Researcher: The starting design is a nanobody against an FKBP-type peptidyl-prolyl cis-trans isomerase N-terminal domain-containing protein from Gammaproteobacteria.

The target sequence, possibly a single domain, is: MSELNLSTDEARVSYGVGRQLGDQLRANPVPGMSLDAVLAGLSDAFAGVDSRVPAEQLSASFQVIRQRMQAEAQAKAEAAAAEGEAYLVENAKREGVTVLPSGL

The nanobody sequence is: QVQLQESGGGLVQAGGSLRLSCAASGRTFGIFSMGWFRQAPGKEREFVAAVDFLWDNTYYADSVKGRFTISRDNAKNTVFLQMNSLKPEDTAVYYCAGKESVFLTRRESLYKYWGKGTQVTVSS

Predicted structure:
């Protein structure tokens, strides 16, 4: 990594733009995202270099990752629902036991 | 060589609902987000809603929040706009637009692909 000079307005704005892009990616996580691959794509695009990945392959990979994220979100929602049901069942048992105290 | 085709427009009474569809065909591999814009007679085209093709994040104009819902068909490059609680001021030609980035924007100049539009008329 070359030494970075942030003492000019142009460098500070450039760094600020990079920070904002990073914040967006952190707020919208992609499982297994490679920072090195993101930086390579950014560098190539900025320099006007042709894509290293054919458009069809890139589109297919986006769809695969989107489907995985949707599957993980669905599994998480199902697990949360199951936990909520178990909690409600446990509370119902305790309420029933509380109604039948030792006051025989 | 991307074609975007809107459908589902028509005449509806105020308070009613319509569902617009936008089907993308041709070389669609470069589309990573899509949106809806609208243009009323004598007015500039304005942003309505957008959705990205990775996170399914959505972005709405303030004038349609809570009434309109943008969504996407997983199996096809088709985007929908569910328009509820329609008002006469929603009367416009609605355009579907596609963009080569997952990052959402209301700036129409950043959308590369455009449909021909579909008329929505809301009668009072």
């Amino acid at each position: 990594m070359s030494e970075l000079n942030l003492s000019t307005d142009e460098a500070r704005v450039s760094y600020g733009v990079g920070r904002q892009l990073g914040d967006q990616l952190r707020a919208n996580p992609v499982p297994g995202m490679s920072l090195d691959a993101v930086l390579a794509g950014l560098s190539d695009a900025f320099a006007g270099v042709d894509s290293r990945v054919p458009a069809e392959q890139l589109s297919a990979s986006f769809q695969v990752i989107r489907q995985r994220m949707q599957a993980e979100a669905q599994a998480k929602a199902e697990a949360a629902a199951a936990e909520g049901e178990a909690y409600l069942v446990e509370n119902a048992k305790r309420e029933g036991v509380t109604v039948l105290p030792s006051g025989l | 060589q991307v074609q975007l085709q809107e459908s589902g427009g028509g005449l509806v009474q105020a308070g009613g609902s319509l569902r617009l569809s936008c089907a993308a065909s041709g070389r669609t591999f470069g589309i990573f987000s899509m949106g809806w814009f609208r243009q009323a007679p004598g007015k500039e085209r304005e942003f309505v809603a957008a959705v990205d093709f990775l996170w399914d994040n959505t972005y709405y104009a303030d004038s349609v929040k809570g009434r309109f819902t943008i969504s996407r068909d997983n199996a096809k490059n088709t985007v929908f706009l569910q328009m509820n609680s329609l008002k006469p001021e929603d009367t416009a030609v609605y355009y579907c637009a596609g963009k080569e980035s997952v990052f959402l924007t209301r700036r129409e100049s950043l959308y590369k692909y455009w449909g021909k539009g579909t008329q929505v008329t809301v009668s009072s």

How does it sit on the target?

Modeller: Every structure and outcome here comes from computation, not measurement. Numbering runs sequentially along each chain, without an antibody scheme.

The binder's CDR2 loop spans a target helix and loop. Its L54 lies against the target's helical F62 and M69, while its W55 touches target L25, N28, V30 and M69 and hydrogen-bonds to the N28 backbone. Binder D56 forms a salt bridge with target R66 and a hydrogen bond with Q70, and binder N57 hydrogen-bonds to target N28.

From CDR1, F29 rests on target A55, E56 and S59, and F32 meets target F62. From CDR3, V102 also meets F62, and F103 touches target Q24. In the framework, N74 hydrogen-bonds to target R66, and R72 lies against that arginine despite their like charges.

Researcher: What happens with W55L and D56Y together?

Modeller: Predicted binding is much weaker. Leucine offers less surface than tryptophan to the target patch around V30, and tyrosine cannot form the salt bridge to target R66. Either loss could matter, but the variant has no reliable placement to show which.

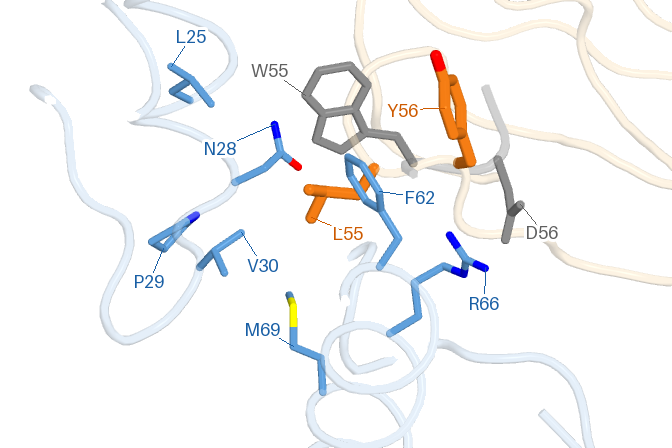
W55L and D56Y, with old side chains gray, new ones orange, and target residues including N28, V30 and R66 blue. The close-ups each come from a single predicted structure, whose polar contacts are dashed; some don't hold up in repeat predictions, and the text doesn't count them.

Researcher: Back on the starting design, what about L54V?

Modeller: It comes out far behind in the prediction. Leucine reaches target F62 and M69, and the shorter, beta-branched valine plausibly falls short. That is an inference, since the new contacts are uncertain.

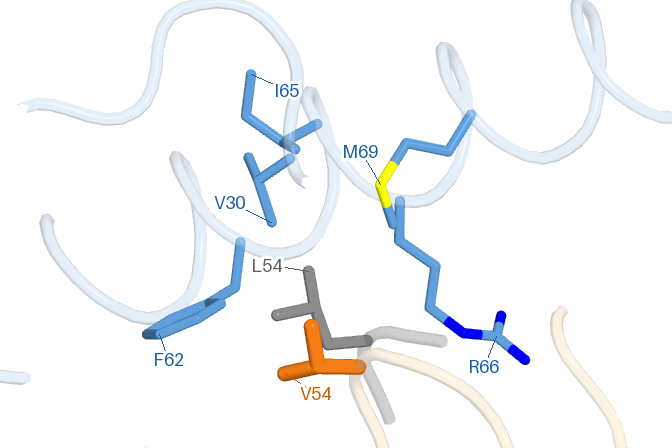
L54V beside target V30, F62, I65, R66 and M69.

Researcher: And L54V combined with N57D?

Modeller: The modelled interface again deteriorates sharply, with no dependable binding arrangement. Aspartate puts a charge where a neutral amide bonds to target N28. Valine alone already does badly, so the aspartate's effect is unclear.

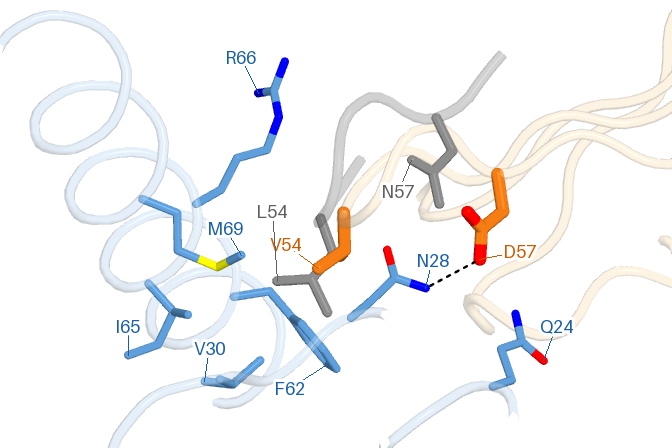
L54V and N57D with target residues including N28, F62 and M69.

Researcher: How do L54P and D56H fare?

Modeller: They are expected to hurt greatly. Proline restricts the backbone and lacks leucine's reach toward target F62, while histidine removes the negative charge facing target R66. Both are plausible causes, though the variant's position is unresolved.

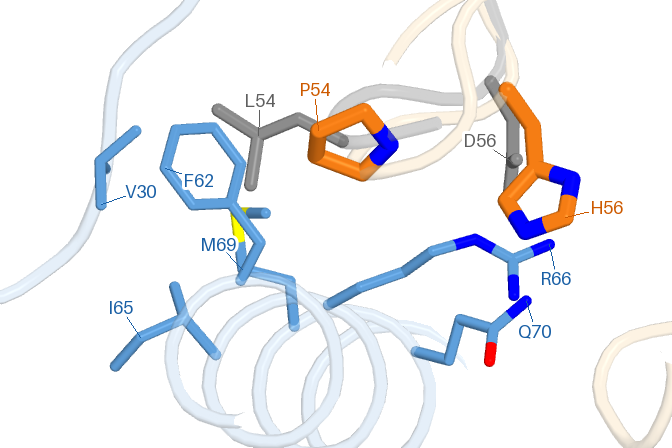
L54P and D56H laid onto the parent's pose, near target F62, R66, M69 and Q70.

Researcher: What does D56L do alone?

Modeller: Predicted binding is weaker. Leucine has roughly aspartate's shape but can make neither the salt bridge to target R66 nor the hydrogen bond to Q70. Its own contacts are uncertain, but the result suggests that this polar pairing is useful.

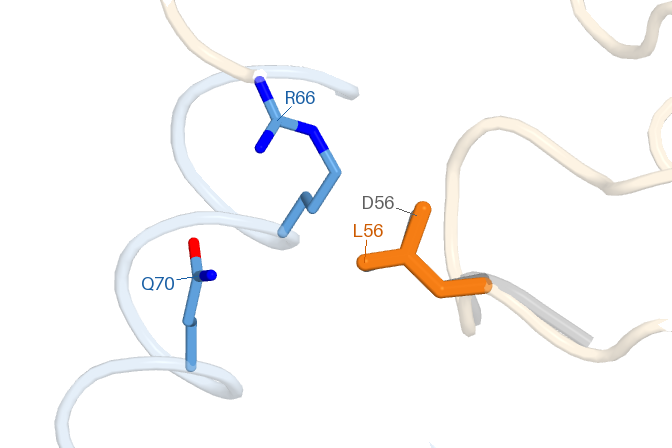
D56L beside target R66 and Q70.

Researcher: What comes of F29I with N57V?

Modeller: The pair falls far behind in the prediction and cannot be placed reliably. The binder gives up both the ring lying on target A55, E56 and S59 and the amide bonding to target N28. This round cannot separate their effects.

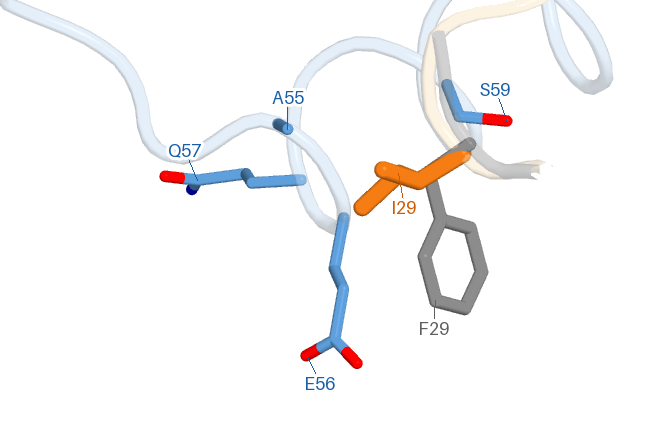
F29I laid onto the parent's pose, with target A55, E56, Q57 and S59.

Researcher: And F29Y?

Modeller: It comes out about level in the prediction, and is not kept. Tyrosine still lies on target A55 and E56 but leaves S59. Binder F32 picks up that serine, and binder L54 gains target I65. The added hydroxyl seems tolerated, without clear benefit.

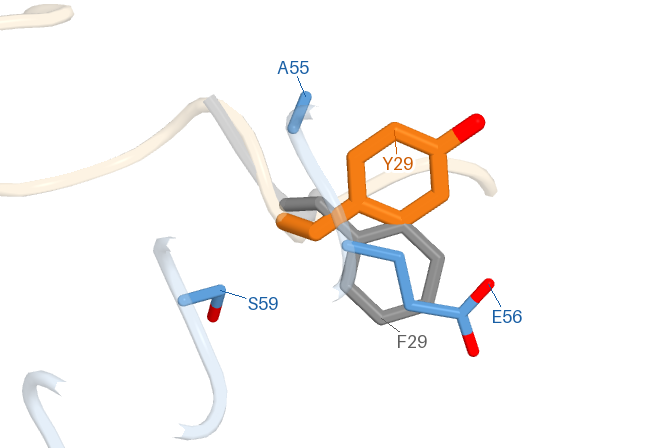
F29Y beside target A55, E56 and S59.

Researcher: What about the same substitution in CDR3, F103Y?

Modeller: Here predicted binding is much weaker. Phenylalanine touches target Q24, and an added hydroxyl might be awkward to accommodate. With no trustworthy placement for the variant, the contacts don't explain so large a drop.

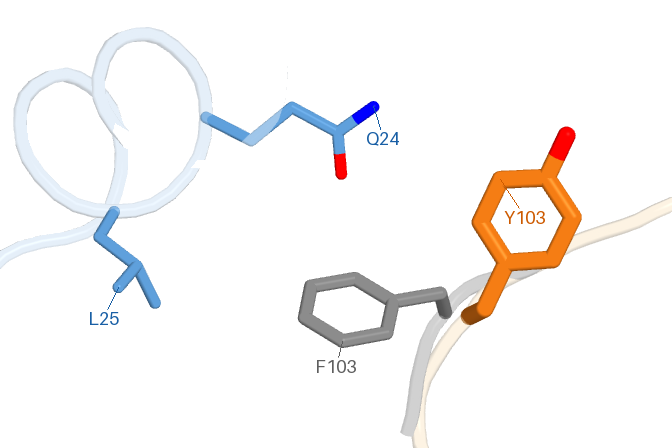
F103Y laid onto the parent's pose, with target Q24 and L25.

Researcher: How does F29Y do alongside F32L?

Modeller: The modelled interface deteriorates, and its geometry becomes uncertain. Since F29Y alone is neutral, suspicion falls on F32L, which removes an aromatic partner for target F62. Leucine is hydrophobic too, but lacks a flat ring.

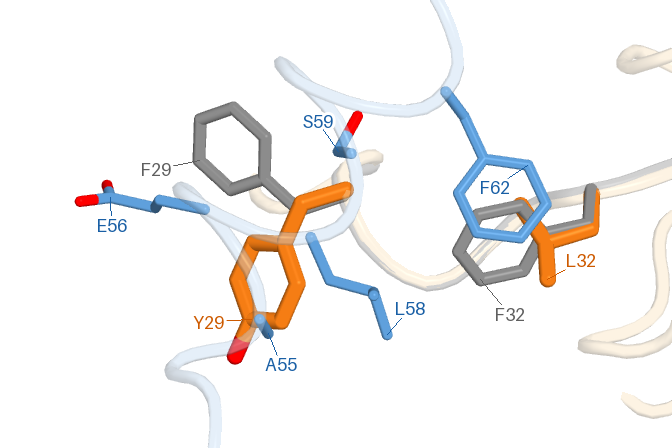
F29Y and F32L laid onto the parent's pose, near target A55, E56, S59 and F62.

Researcher: And F53Y together with F103Y?

Modeller: That combination is expected to hurt. Binder F53 only grazes target R66, and binder F103 meets target Q24. The setback is smaller than with F103Y alone, but neither tyrosine can be located well enough to say why.

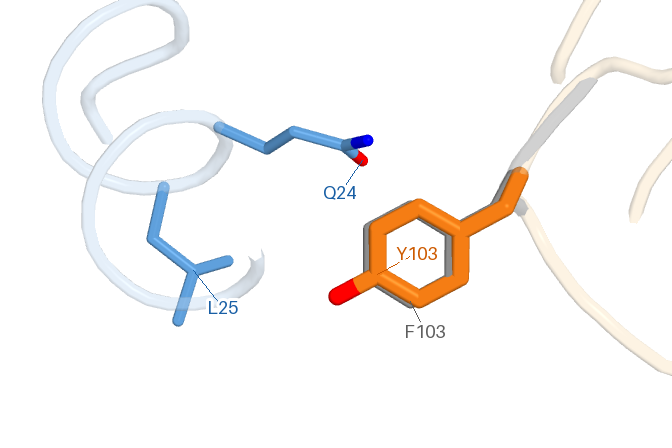
F103Y from this pair, laid onto the parent's pose beside target Q24 and L25.

Researcher: What does L54F do?

Modeller: The modelled interface improves, and this becomes the parent sequence. Phenylalanine keeps target F62 and M69 and also reaches V30, I65 and R66, so the ring appears to fill a largely hydrophobic hollow better than leucine. That fits valine's poor showing.

Elsewhere, the backbone of binder F29 gains a hydrogen bond to target S59. There are losses too: binder W55 leaves target M69, binder D56 loses its bond to target Q70, and binder R72 no longer presses against target R66.

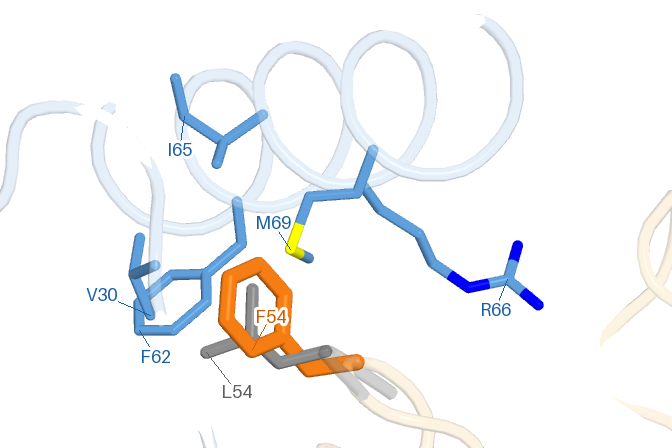
L54F among target V30, F62, I65, R66 and M69.

Researcher: On that parent sequence, what about F29W and F54W?

Modeller: They come out far behind in the prediction, without a settled placement. Tryptophan adds bulk both against target A55 and E56 and in the hollow by target F62. Crowding at either site could be responsible.

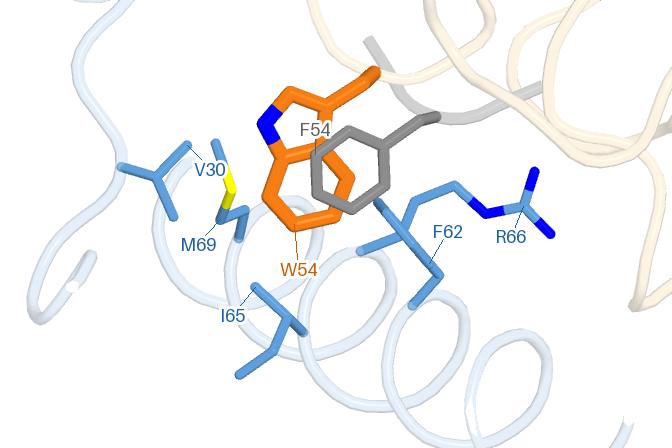
F54W from this pair, with target V30, F62, I65, R66 and M69.

Researcher: How about G30L with T105S?

Modeller: Predicted binding is stronger, and both changes join L54F in the parent sequence. Neither original residue has a steady target contact. The new L30 only brushes target A55, and S105 still makes no lasting contact. Meanwhile binder W55 regains target M69, binder V102 settles against target F62, and the F29 backbone bond to target S59 disappears.

The benefit may be indirect, perhaps because replacing flexible glycine steadies CDR1, but neither change can be credited alone.

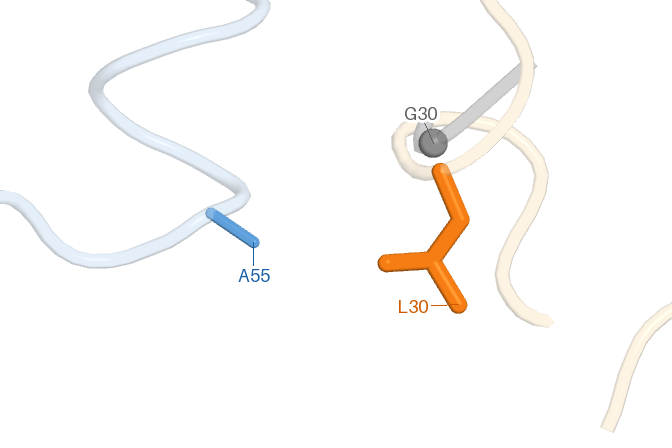
G30L beside target A55.

Researcher: What follows from F29D and F103M?

Modeller: The modelled interface deteriorates badly. Aspartate loses the ring's contacts with target A55 and E56 and only skims S59, possibly repelled by the negative E56. Methionine touches target Q24 lightly, much as phenylalanine now grazes Q24 and L25. Binder W55 also loses target M69, and binder V102 loses target F62. The contacts point more toward F29D, without isolating it.

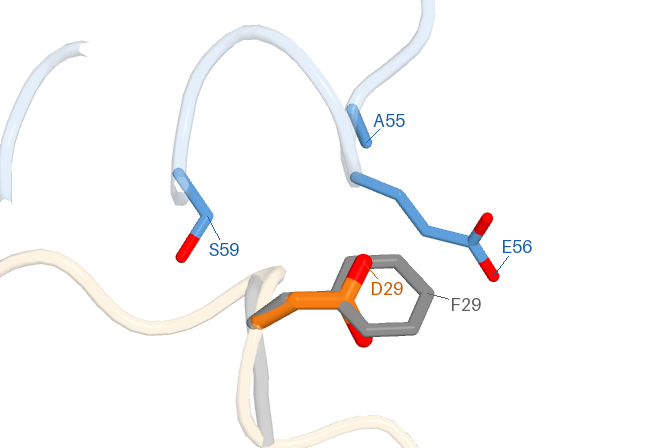
F29D near target A55, E56 and S59.

Researcher: What about F54W by itself?

Modeller: It is expected to hurt severely. Phenylalanine fits among target V30, F62, I65, R66 and M69, whereas the tryptophan variant has no convincing placement. The hollow seems to have a size limit: valine is too small, leucine workable, phenylalanine better and tryptophan too large.

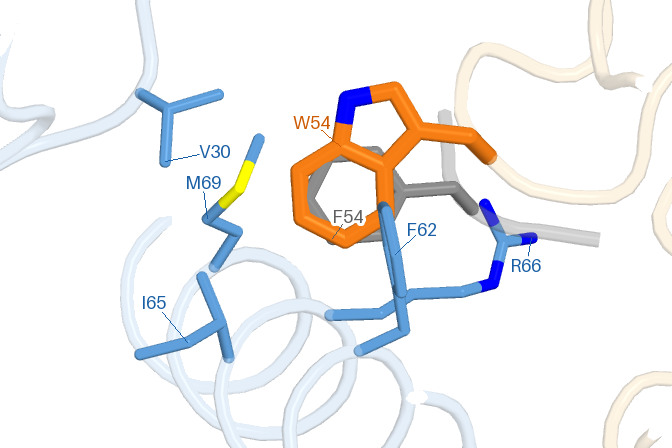
F54W among target V30, F62, I65, R66 and M69.

Researcher: And F32L with V102W?

Modeller: Predicted binding is far weaker. Both original binder residues touch target F62, so the pair removes a ring from one neighbor and adds considerable bulk to another. That may spoil the fit, although the resulting contacts are unknown.

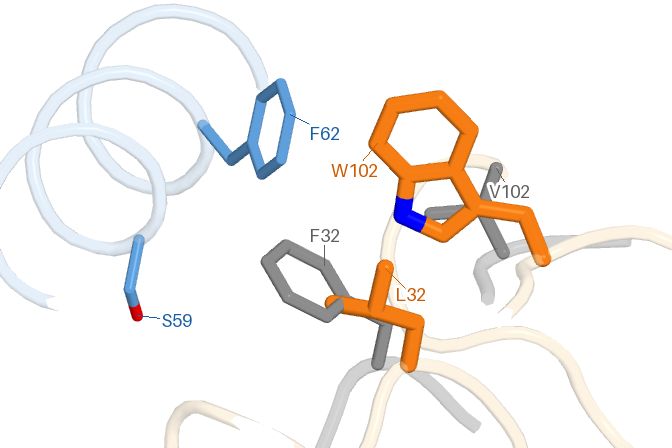
V102W and F32L with target S59 and F62.

Researcher: How does F29N fare?

Modeller: It comes out behind in the prediction. Phenylalanine rests on target A55 and E56, while asparagine makes only glancing contact with E56 and S59. Asparagine is uncharged, which suggests that losing the ring's surface is costly even without charge repulsion.

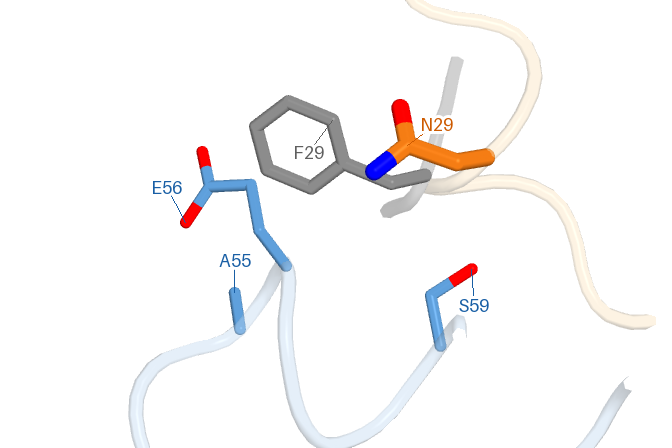
F29N beside target A55, E56 and S59.

Researcher: What happens with F29I and D56Y?

Modeller: The modelled interface deteriorates. Isoleucine contacts target E56 and S59 but loses A55. Tyrosine lies against target R66 and Q70 and hydrogen-bonds to both, at the cost of the salt bridge.

Elsewhere, binder R27 gains a salt bridge to target E56 and binder F103 closes on target Q24, while binder N74 loses its bond to R66 and binder V102 leaves target F62. The new contacts apparently fail to repay those lost.

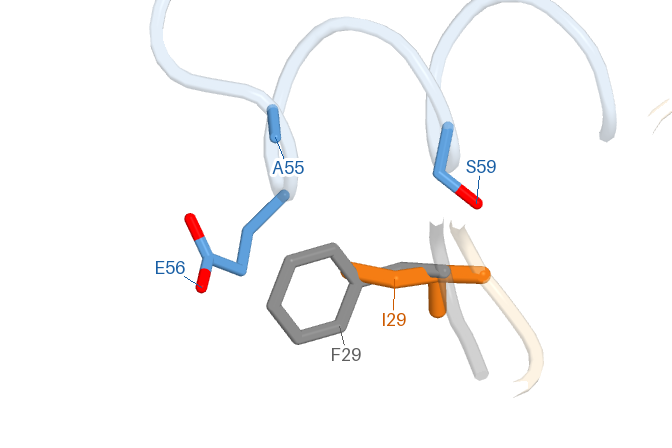
F29I with target A55, E56 and S59.

Researcher: And F29L with N57H?

Modeller: Predicted binding is weaker. Leucine also trades target A55 for S59 while keeping E56. Histidine preserves the hydrogen bond to target N28 and adds close contact there, but binder W55 and V102 lose target M69 and F62 respectively. Those hydrophobic losses may explain the result, and either change could cause them.

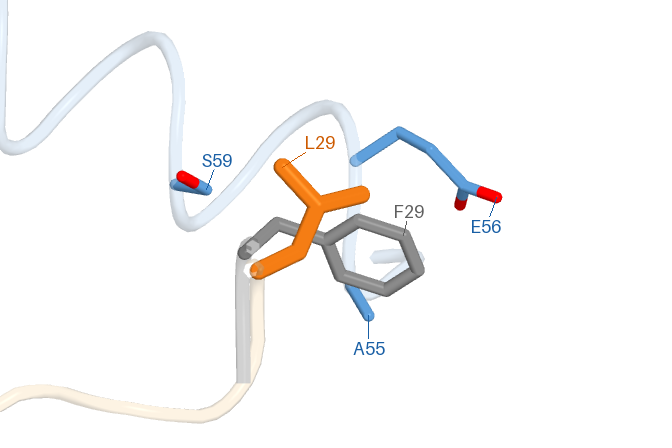
F29L near target A55, E56 and S59.

Researcher: Which design stands best overall?

Modeller: The one carrying G30L, L54F and T105S. It comes out far ahead of the start in the prediction, with moderate confidence in its modelled interface.

Its sequence is: QVQLQESGGGLVQAGGSLRLSCAASGRTFLIFSMGWFRQAPGKEREFVAAVDFFWDNTYYADSVKGRFTISRDNAKNTVFLQMNSLKPEDTAVYYCAGKESVFLSRRESLYKYWGKGTQVTVSS

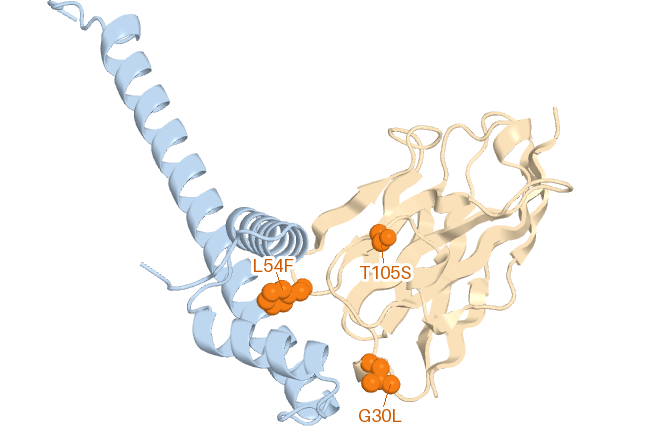
The whole final complex, with the target pale blue, the binder pale orange, and the G30L, L54F and T105S side chains as orange spheres.

Researcher: What does this target want from a binder?

Modeller: The predictions favor a closely fitted hydrophobic center against target V30, F62, I65 and M69. Phenylalanine is the best residue tried at binder position 54, supported by F32, W55 and V102, though those neighbors are only ever changed in combinations. At binder position 29, they favor a phenylalanine or tyrosine ring over target A55 and E56.

Around that center, they favor keeping the polar partners: binder D56 and N74 for target R66, and binder N57 for target N28, with direct evidence only for D56. Binder L30 and S105 are expected to help as a pair, despite making little contact.

The predictions argue against valine or tryptophan at binder position 54, small polar residues at 29, tyrosine at 103, and giving up the negative charge at 56.